The target was the NTF2-related export protein from Saccharomycetales.

Target sequence: MTESHSFYNQFFKALDGYRQNLPQFLRPDTAIVWCGNPIGGGEAFLQMYAQMPETQHDVTEYNVHPLMGGNGAISMTLNTSGKVKFGSERGQNVMGFSAIFFLRKDPGSSQVQITSMSYRLVHKPSDATLQM

Starting nanobody, numbered sequentially along its chain: QGQLVESGGGLVQPGGSLRLSCADAGSFSNYFYIAWYRQAPGKERELVARIYFFGLTQYADFVKGRFTISRDNAKSTLYLQMNSLKPEDTAMYYCARYDLPEFPPREYWGQGTRVTVSA

Predicted starting complex, target first:
Amino acid sequence: MTESHSFYNQFFKALDGYRQNLPQFLRPDTAIVWCGNPIGGGEAFLQMYAQMPETQHDVTEYNVHPLMGGNGAISMTLNTSGKVKFGSERGQNVMGFSAIFFLRKDPGSSQVQITSMSYRLVHKPSDATLQM
Amino acid sequence: QGQLVESGGGLVQPGGSLRLSCADAGSFSNYFYIAWYRQAPGKERELVARIYFFGLTQYADFVKGRFTISRDNAKSTLYLQMNSLKPEDTAMYYCARYDLPEFPPREYWGQGTRVTVSA
């Protein structure tokens, strides 16, 4: 799935250092649940993530499941998992993550859009600490 | 609604300890992070420690393990345990809360509690 492989590389790159590129994937009506909290659309997610410390995601596993799309649209689910590091320190503040996306690409569009996303940290940090 | 009230400041000798509290008259259910900041006379306000709703904590480098941020969600209270206090820690300490985003942005501050570390 070329679209899914390009999407998750671009999306996690945007999260991890090019956050100005996040809006291209998001809509006002994108349905988001982040660590158990519903987030009211793409703009709210951007505001939330702007307050996040630096992140570095390492996607170690993924599954893509194509869905039937209407009117020439491409639809799929994408399940990603791996590790996320908070901050710039080596080997510390690393947690597991899982993120599930429902993606759509309309005919004639160059851009994959997130219709819904669910993101979760797998191991809550008991000692996750960032030096500033 | 979101009113933060700090307490627990006071005068302490170097090497002593204080525990600051920040009570929120509202609920702790919708915050993105809650943090302690401080401002010494003639200096800019600076972050001391922050805790995100998902449990991640951040500390300023000057803390060097001496302070611990914690929370009690049942009591809607944020704490800062300060140990091994130094004269340099003398400042007004503020609690600040940044809520999960909605329209408009919701960030608000307490009025502060004074910490003085002096022989």

All structures and binding effects here were model predictions, and experiments might show otherwise.

The first design put methionine in place of Tyr59, a binder CDR2 residue that only grazed target Gln131. Introduced into the starting nanobody, the mutation produced no net change in predicted binding. Met59 made no lasting contact, suggesting that the ring had contributed little. The starting nanobody remained the incumbent, the best design so far.

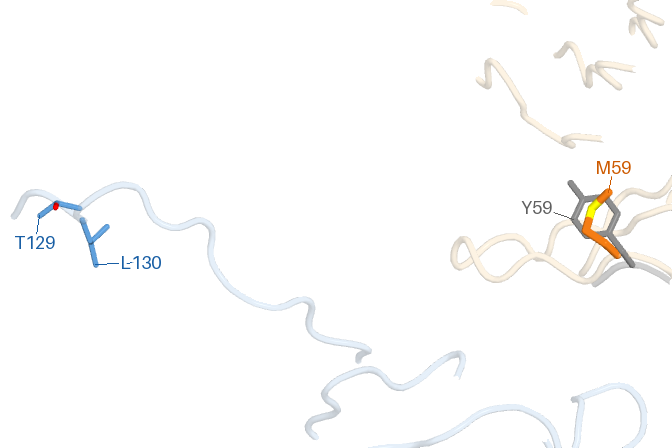
Methionine (orange, new side chain) in place of Tyr59 (gray, old side chain), with target Thr129 and Leu130 (blue). Only one of the repeated predictions is pictured each time, with dashes for its possible hydrogen bonds; a bond that most other predictions lack is treated as absent in the text.

The next design combined glycine in place of Tyr59 with glycine in place of Leu100 in CDR3. The tyrosine had brushed target Gln131, while the leucine had rested against target Asn37 and Met48. The pair seemed to diminish predicted affinity and was dropped. No reliable binding arrangement emerged. Lost leucine packing or a more flexible backbone could have been responsible, but neither mutation was tested alone.

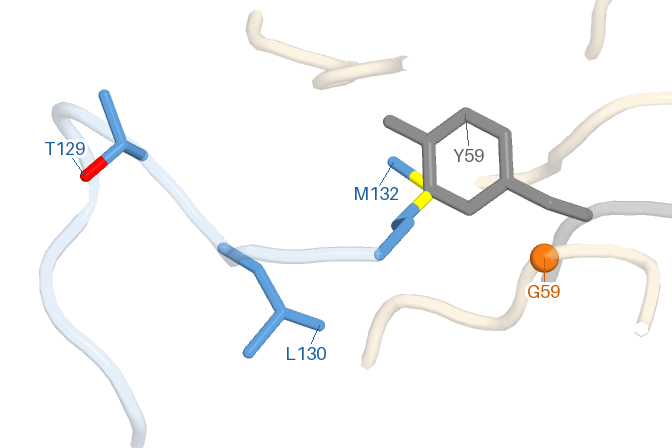
Glycine in place of Tyr59, with target Thr129, Leu130 and Met132.

In CDR1, serine was tried in place of Phe32, whose ring lay against target Met48, Gln51 and Met52. This variant's modelled grip was far looser than before, and the incumbent stood. The binder could not be placed with confidence, probably because a small polar side chain could not cover the nonpolar methionine surface.

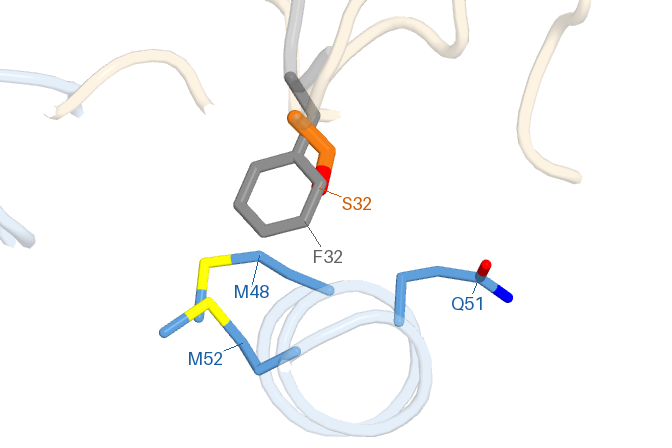
Serine in place of Phe32, with target Met48, Gln51 and Met52.

Leucine in place of Phe32, at that same target patch, was paired with glycine in place of Phe103, a CDR3 residue without persistent target contact. Introduced into the incumbent, the pair produced a gain in predicted binding, and both were carried forward. Leu32 still met target Met48 and Gln51, though not Met52, and Gly103 made no stable contact. Leucine apparently supplied the nonpolar cover that serine lacked, but the contacts did not explain the gain, and neither mutation could be credited alone.

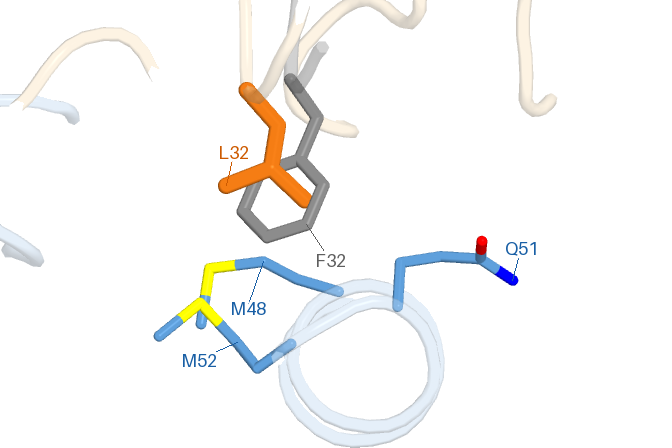
Leucine in place of Phe32, with target Met48, Gln51 and Met52.

A CDR2 design carried serine in place of Arg50 and alanine in place of Tyr52. The arginine had only skimmed target Gln51, whereas the tyrosine had hydrogen-bonded to that residue's backbone and leaned on target Pro53. Together the mutations seemed to diminish computed affinity sharply and were discarded. No dependable pose was found. Loss of the tyrosine's interactions was the likelier cause, although the effects were not separated.

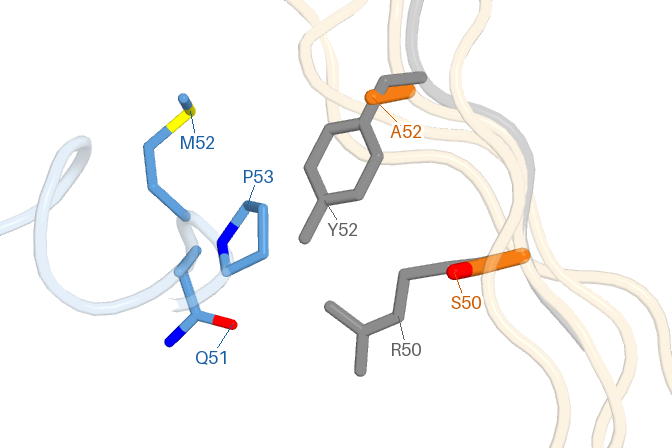
Alanine in place of Tyr52 and serine in place of Arg50, laid onto the earlier design's pose, with target Gln51, Met52 and Pro53.

Glutamate was then put in place of Pro101, which sat in CDR3 against target Ala44 and Met48. The variant's predicted grip was no tighter or looser than before, so proline stayed. Glu101 had no consistent partner, but binder Leu32 and Leu100 both gained contact with target Trp34, which may have offset the lost packing.

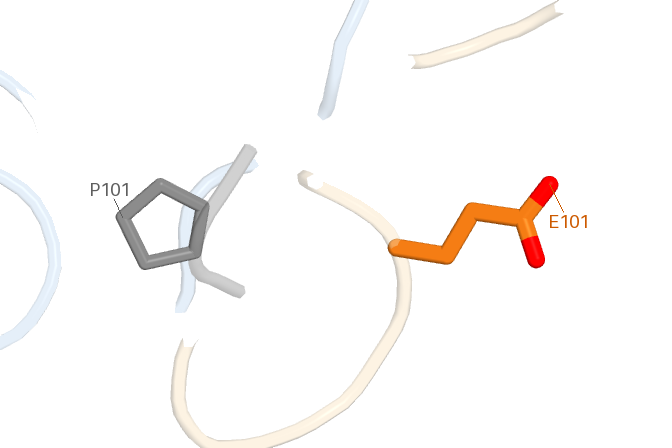
Glutamate in place of Pro101, with the old binder laid onto the new pose and no target residue near enough to draw.

Another design put lysine in place of Tyr52, the binder residue that engaged the target's Gln51 backbone and Pro53. In the incumbent, this mutation produced a large loss in predicted binding and was rejected. The complex could not be modelled reliably. Lysine can also donate a hydrogen bond, so the result suggested that the site needed the rigid ring to cover the proline and position the donor.

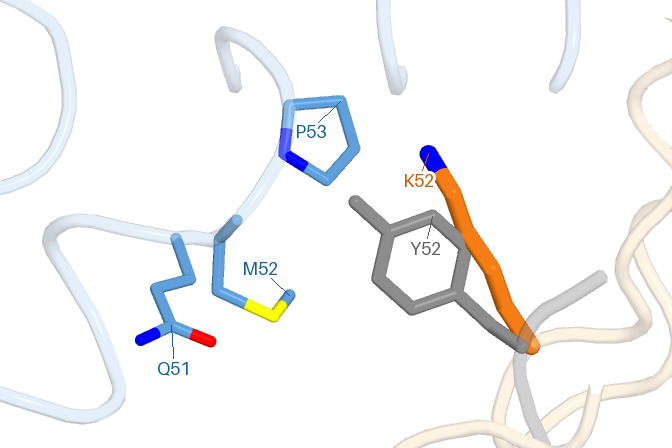
Lysine in place of Tyr52, with target Gln51, Met52 and Pro53.

Glycine was tested in place of Glu102, a CDR3 residue in light contact with target Pro38 and Gly40. The mutation seemed to leave modelled affinity intact and was not adopted. Gly102 formed a backbone-to-backbone hydrogen bond with target Gly40, a benefit perhaps cancelled by the added flexibility of the loop.

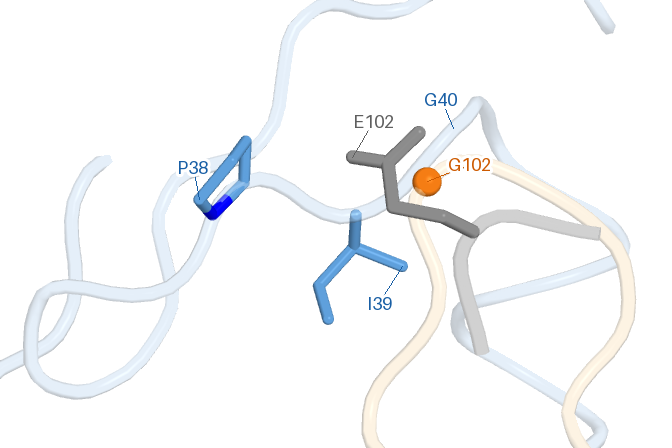
Glycine in place of Glu102, with target Pro38, Ile39 and Gly40.

Aspartate in place of Glu102 shortened the side chain beside the same target loop while preserving its charge. The computed grip was about as tight as before, and the incumbent was retained. Asp102 likewise only grazed target Pro38 and Gly40, while binder Pro101 picked up target Ile39. Taken with the glycine result, this implied that the side chain at position 102 mattered little.

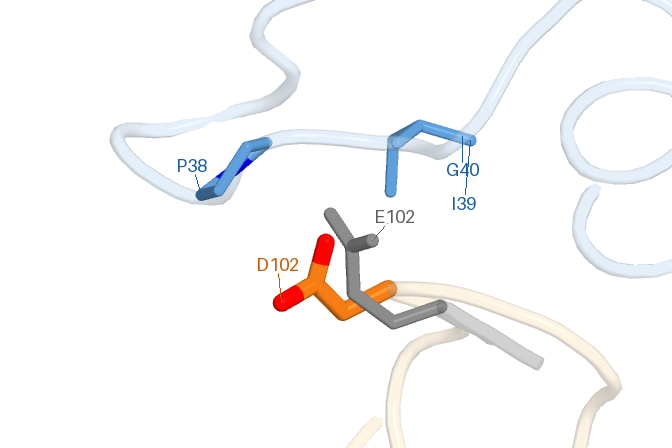
Aspartate in place of Glu102, with target Pro38, Ile39 and Gly40.

Glutamate was next put in place of Leu32, which contacted target Met48 and Gln51. Introduced into the incumbent, it produced a large loss in expected binding, and leucine was kept. The variant had no trustworthy pose. Burying a charge against methionine would be costly, and the serine and glutamate results both pointed to a need for a nonpolar side chain here.

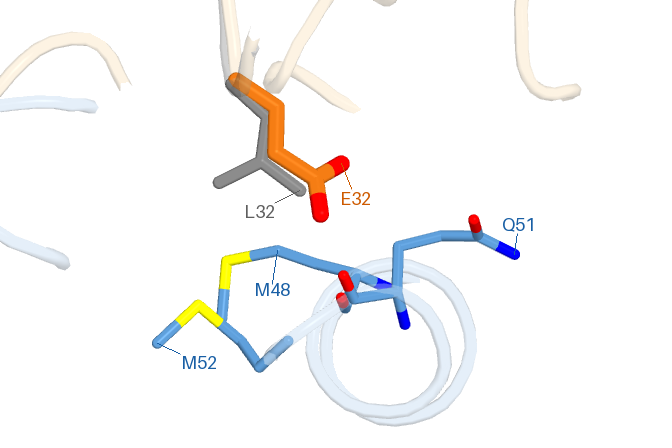
Glutamate in place of Leu32, laid onto the earlier design's pose, with target Met48, Gln51 and Met52.

Serine in place of Asp99 removed a charge from a CDR3 position that had no sustained target contact. It seemed to leave predicted affinity intact, and the incumbent was unchanged. Ser99 did not engage the target either, which probably accounted for the tolerance.

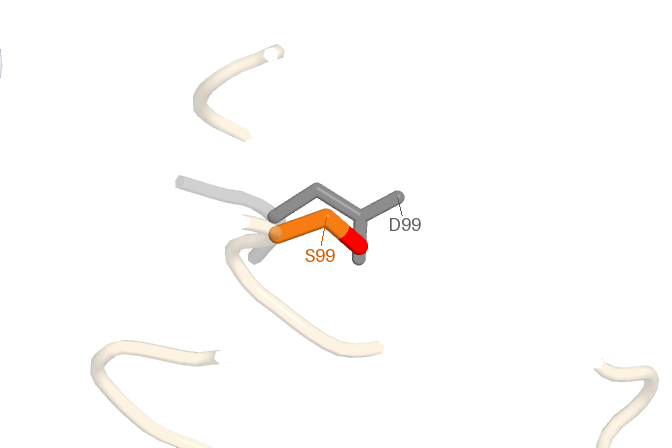
Serine in place of Asp99, with no target residue near enough to draw.

The following design had phenylalanine in place of Leu100, which lay against target Asn37 and Met48. Its modelled grip was tighter than before, and it became the incumbent. Phe100 kept both contacts and added target Ile39. Binder Pro101 also reached that isoleucine, and the backbones of binder Pro101 and Glu102 hydrogen-bonded to the backbone of target Gly40. The larger ring probably filled the space between the target's loop and helix more fully, seating CDR3 along the loop.

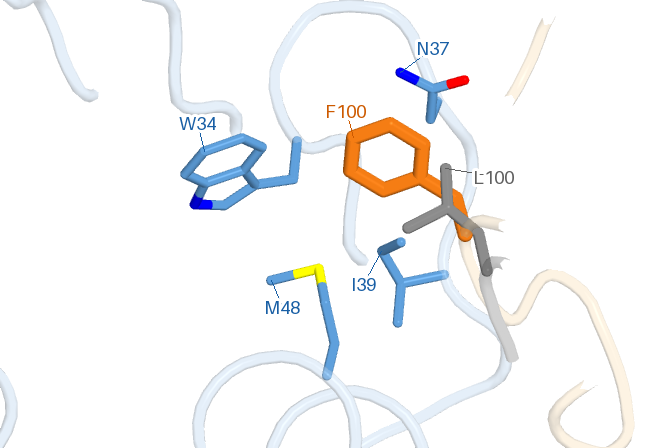
Phenylalanine in place of Leu100, with target Trp34, Asn37, Ile39 and Met48.

In CDR2, phenylalanine was tried in place of Leu56, which by then touched target Pro53 and Asn93. Added to the incumbent, the mutation produced a gain in predicted binding and was carried forward. Phe56 held those contacts and extended to target Phe86 and Gly87. Its broad aromatic face plausibly suited the proline and phenylalanine of this patch better than leucine had.

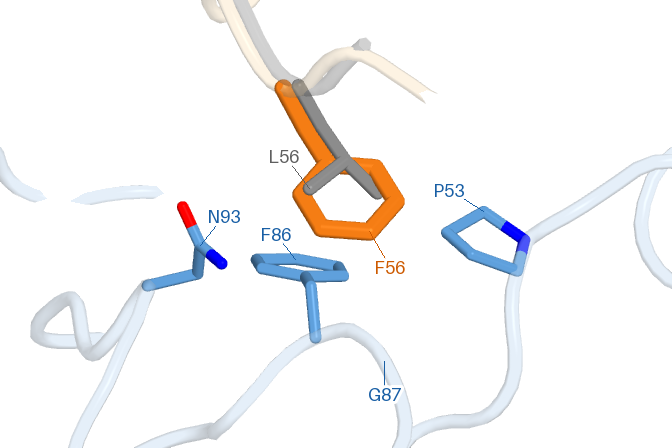
Phenylalanine in place of Leu56, with target Pro53, Phe86, Gly87 and Asn93.

Leucine was put in place of Pro105, a CDR3 residue resting on Gln47 in a target helix. The mutation seemed to leave computed affinity intact, so the incumbent stood. Leu105 only brushed that glutamine, suggesting that close packing here was not essential.

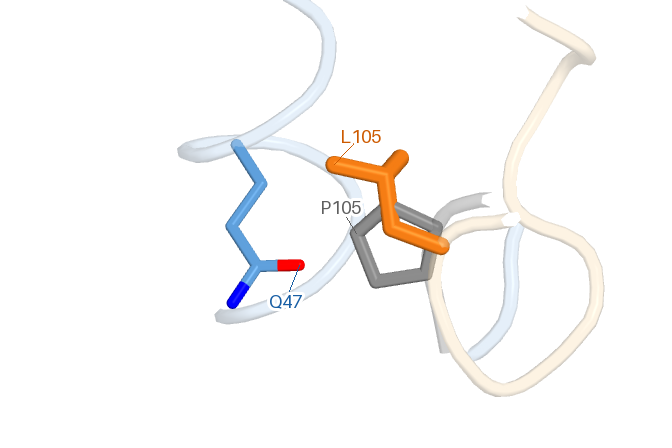
Leucine in place of Pro105, with target Gln47.

Leucine in place of Pro105 was then combined with leucine in place of Tyr98, also in CDR3. The proline had contacted target Gln47, and the tyrosine target Gln51. This variant's predicted grip was tighter than before, making it the incumbent. Each leucine lay against its predecessor's partner, while binder Tyr33 lost a hydrogen bond to target Gln51, so the contacts offered no clear explanation. Because Leu105 alone had been neutral, the gain probably depended on Leu98, either by itself or in combination.

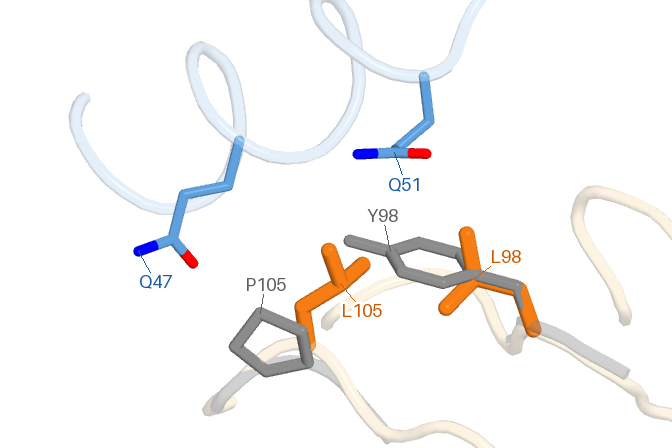
Leucine in place of both Tyr98 and Pro105, with target Gln47 and Gln51.

That design was the best overall and was predicted to bind far better than the starting nanobody, with a confidently modelled interface. It carried Leu32, Phe56, Leu98, Phe100, Gly103 and Leu105.

Final sequence: QGQLVESGGGLVQPGGSLRLSCADAGSFSNYLYIAWYRQAPGKERELVARIYFFGFTQYADFVKGRFTISRDNAKSTLYLQMNSLKPEDTAMYYCARLDFPEGPLREYWGQGTRVTVSA

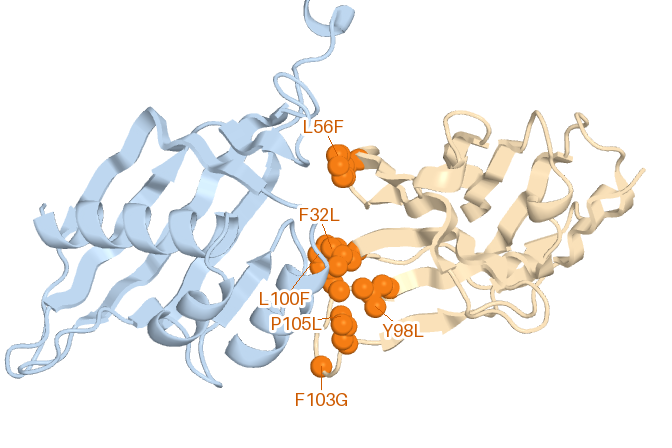
The whole final complex, with the target pale blue, the binder pale orange and the side chains that differ from the start as orange spheres.

Overall, the predictions favored a largely nonpolar interface carried by CDR2 and CDR3. In CDR2 they favored tyrosine at 52, bonded to the backbone of target Gln51, and phenylalanine at 56, against target Pro53 and Phe86. Binder Phe53 and Phe54, never varied, together covered target Cys35, Met52, Phe86, Met95 and Leu121. In CDR3 they favored an aromatic ring at 100 beside target Ile39 and Met48, accompanied by backbone hydrogen bonds from 101 and 102 to target Gly40, and the leucine pair at 98 and 105 against target Gln51 and Gln47.

Binder position 32 fared best with a sizeable nonpolar side chain, although it was not among the final modelled contacts. Single mutations at binder positions 59, 99, 101, 102 and 105 made little difference. The changes to avoid, according to the predictions, were a small polar or charged residue at 32, loss of the tyrosine at 52, and glycine at 59 and 100 together.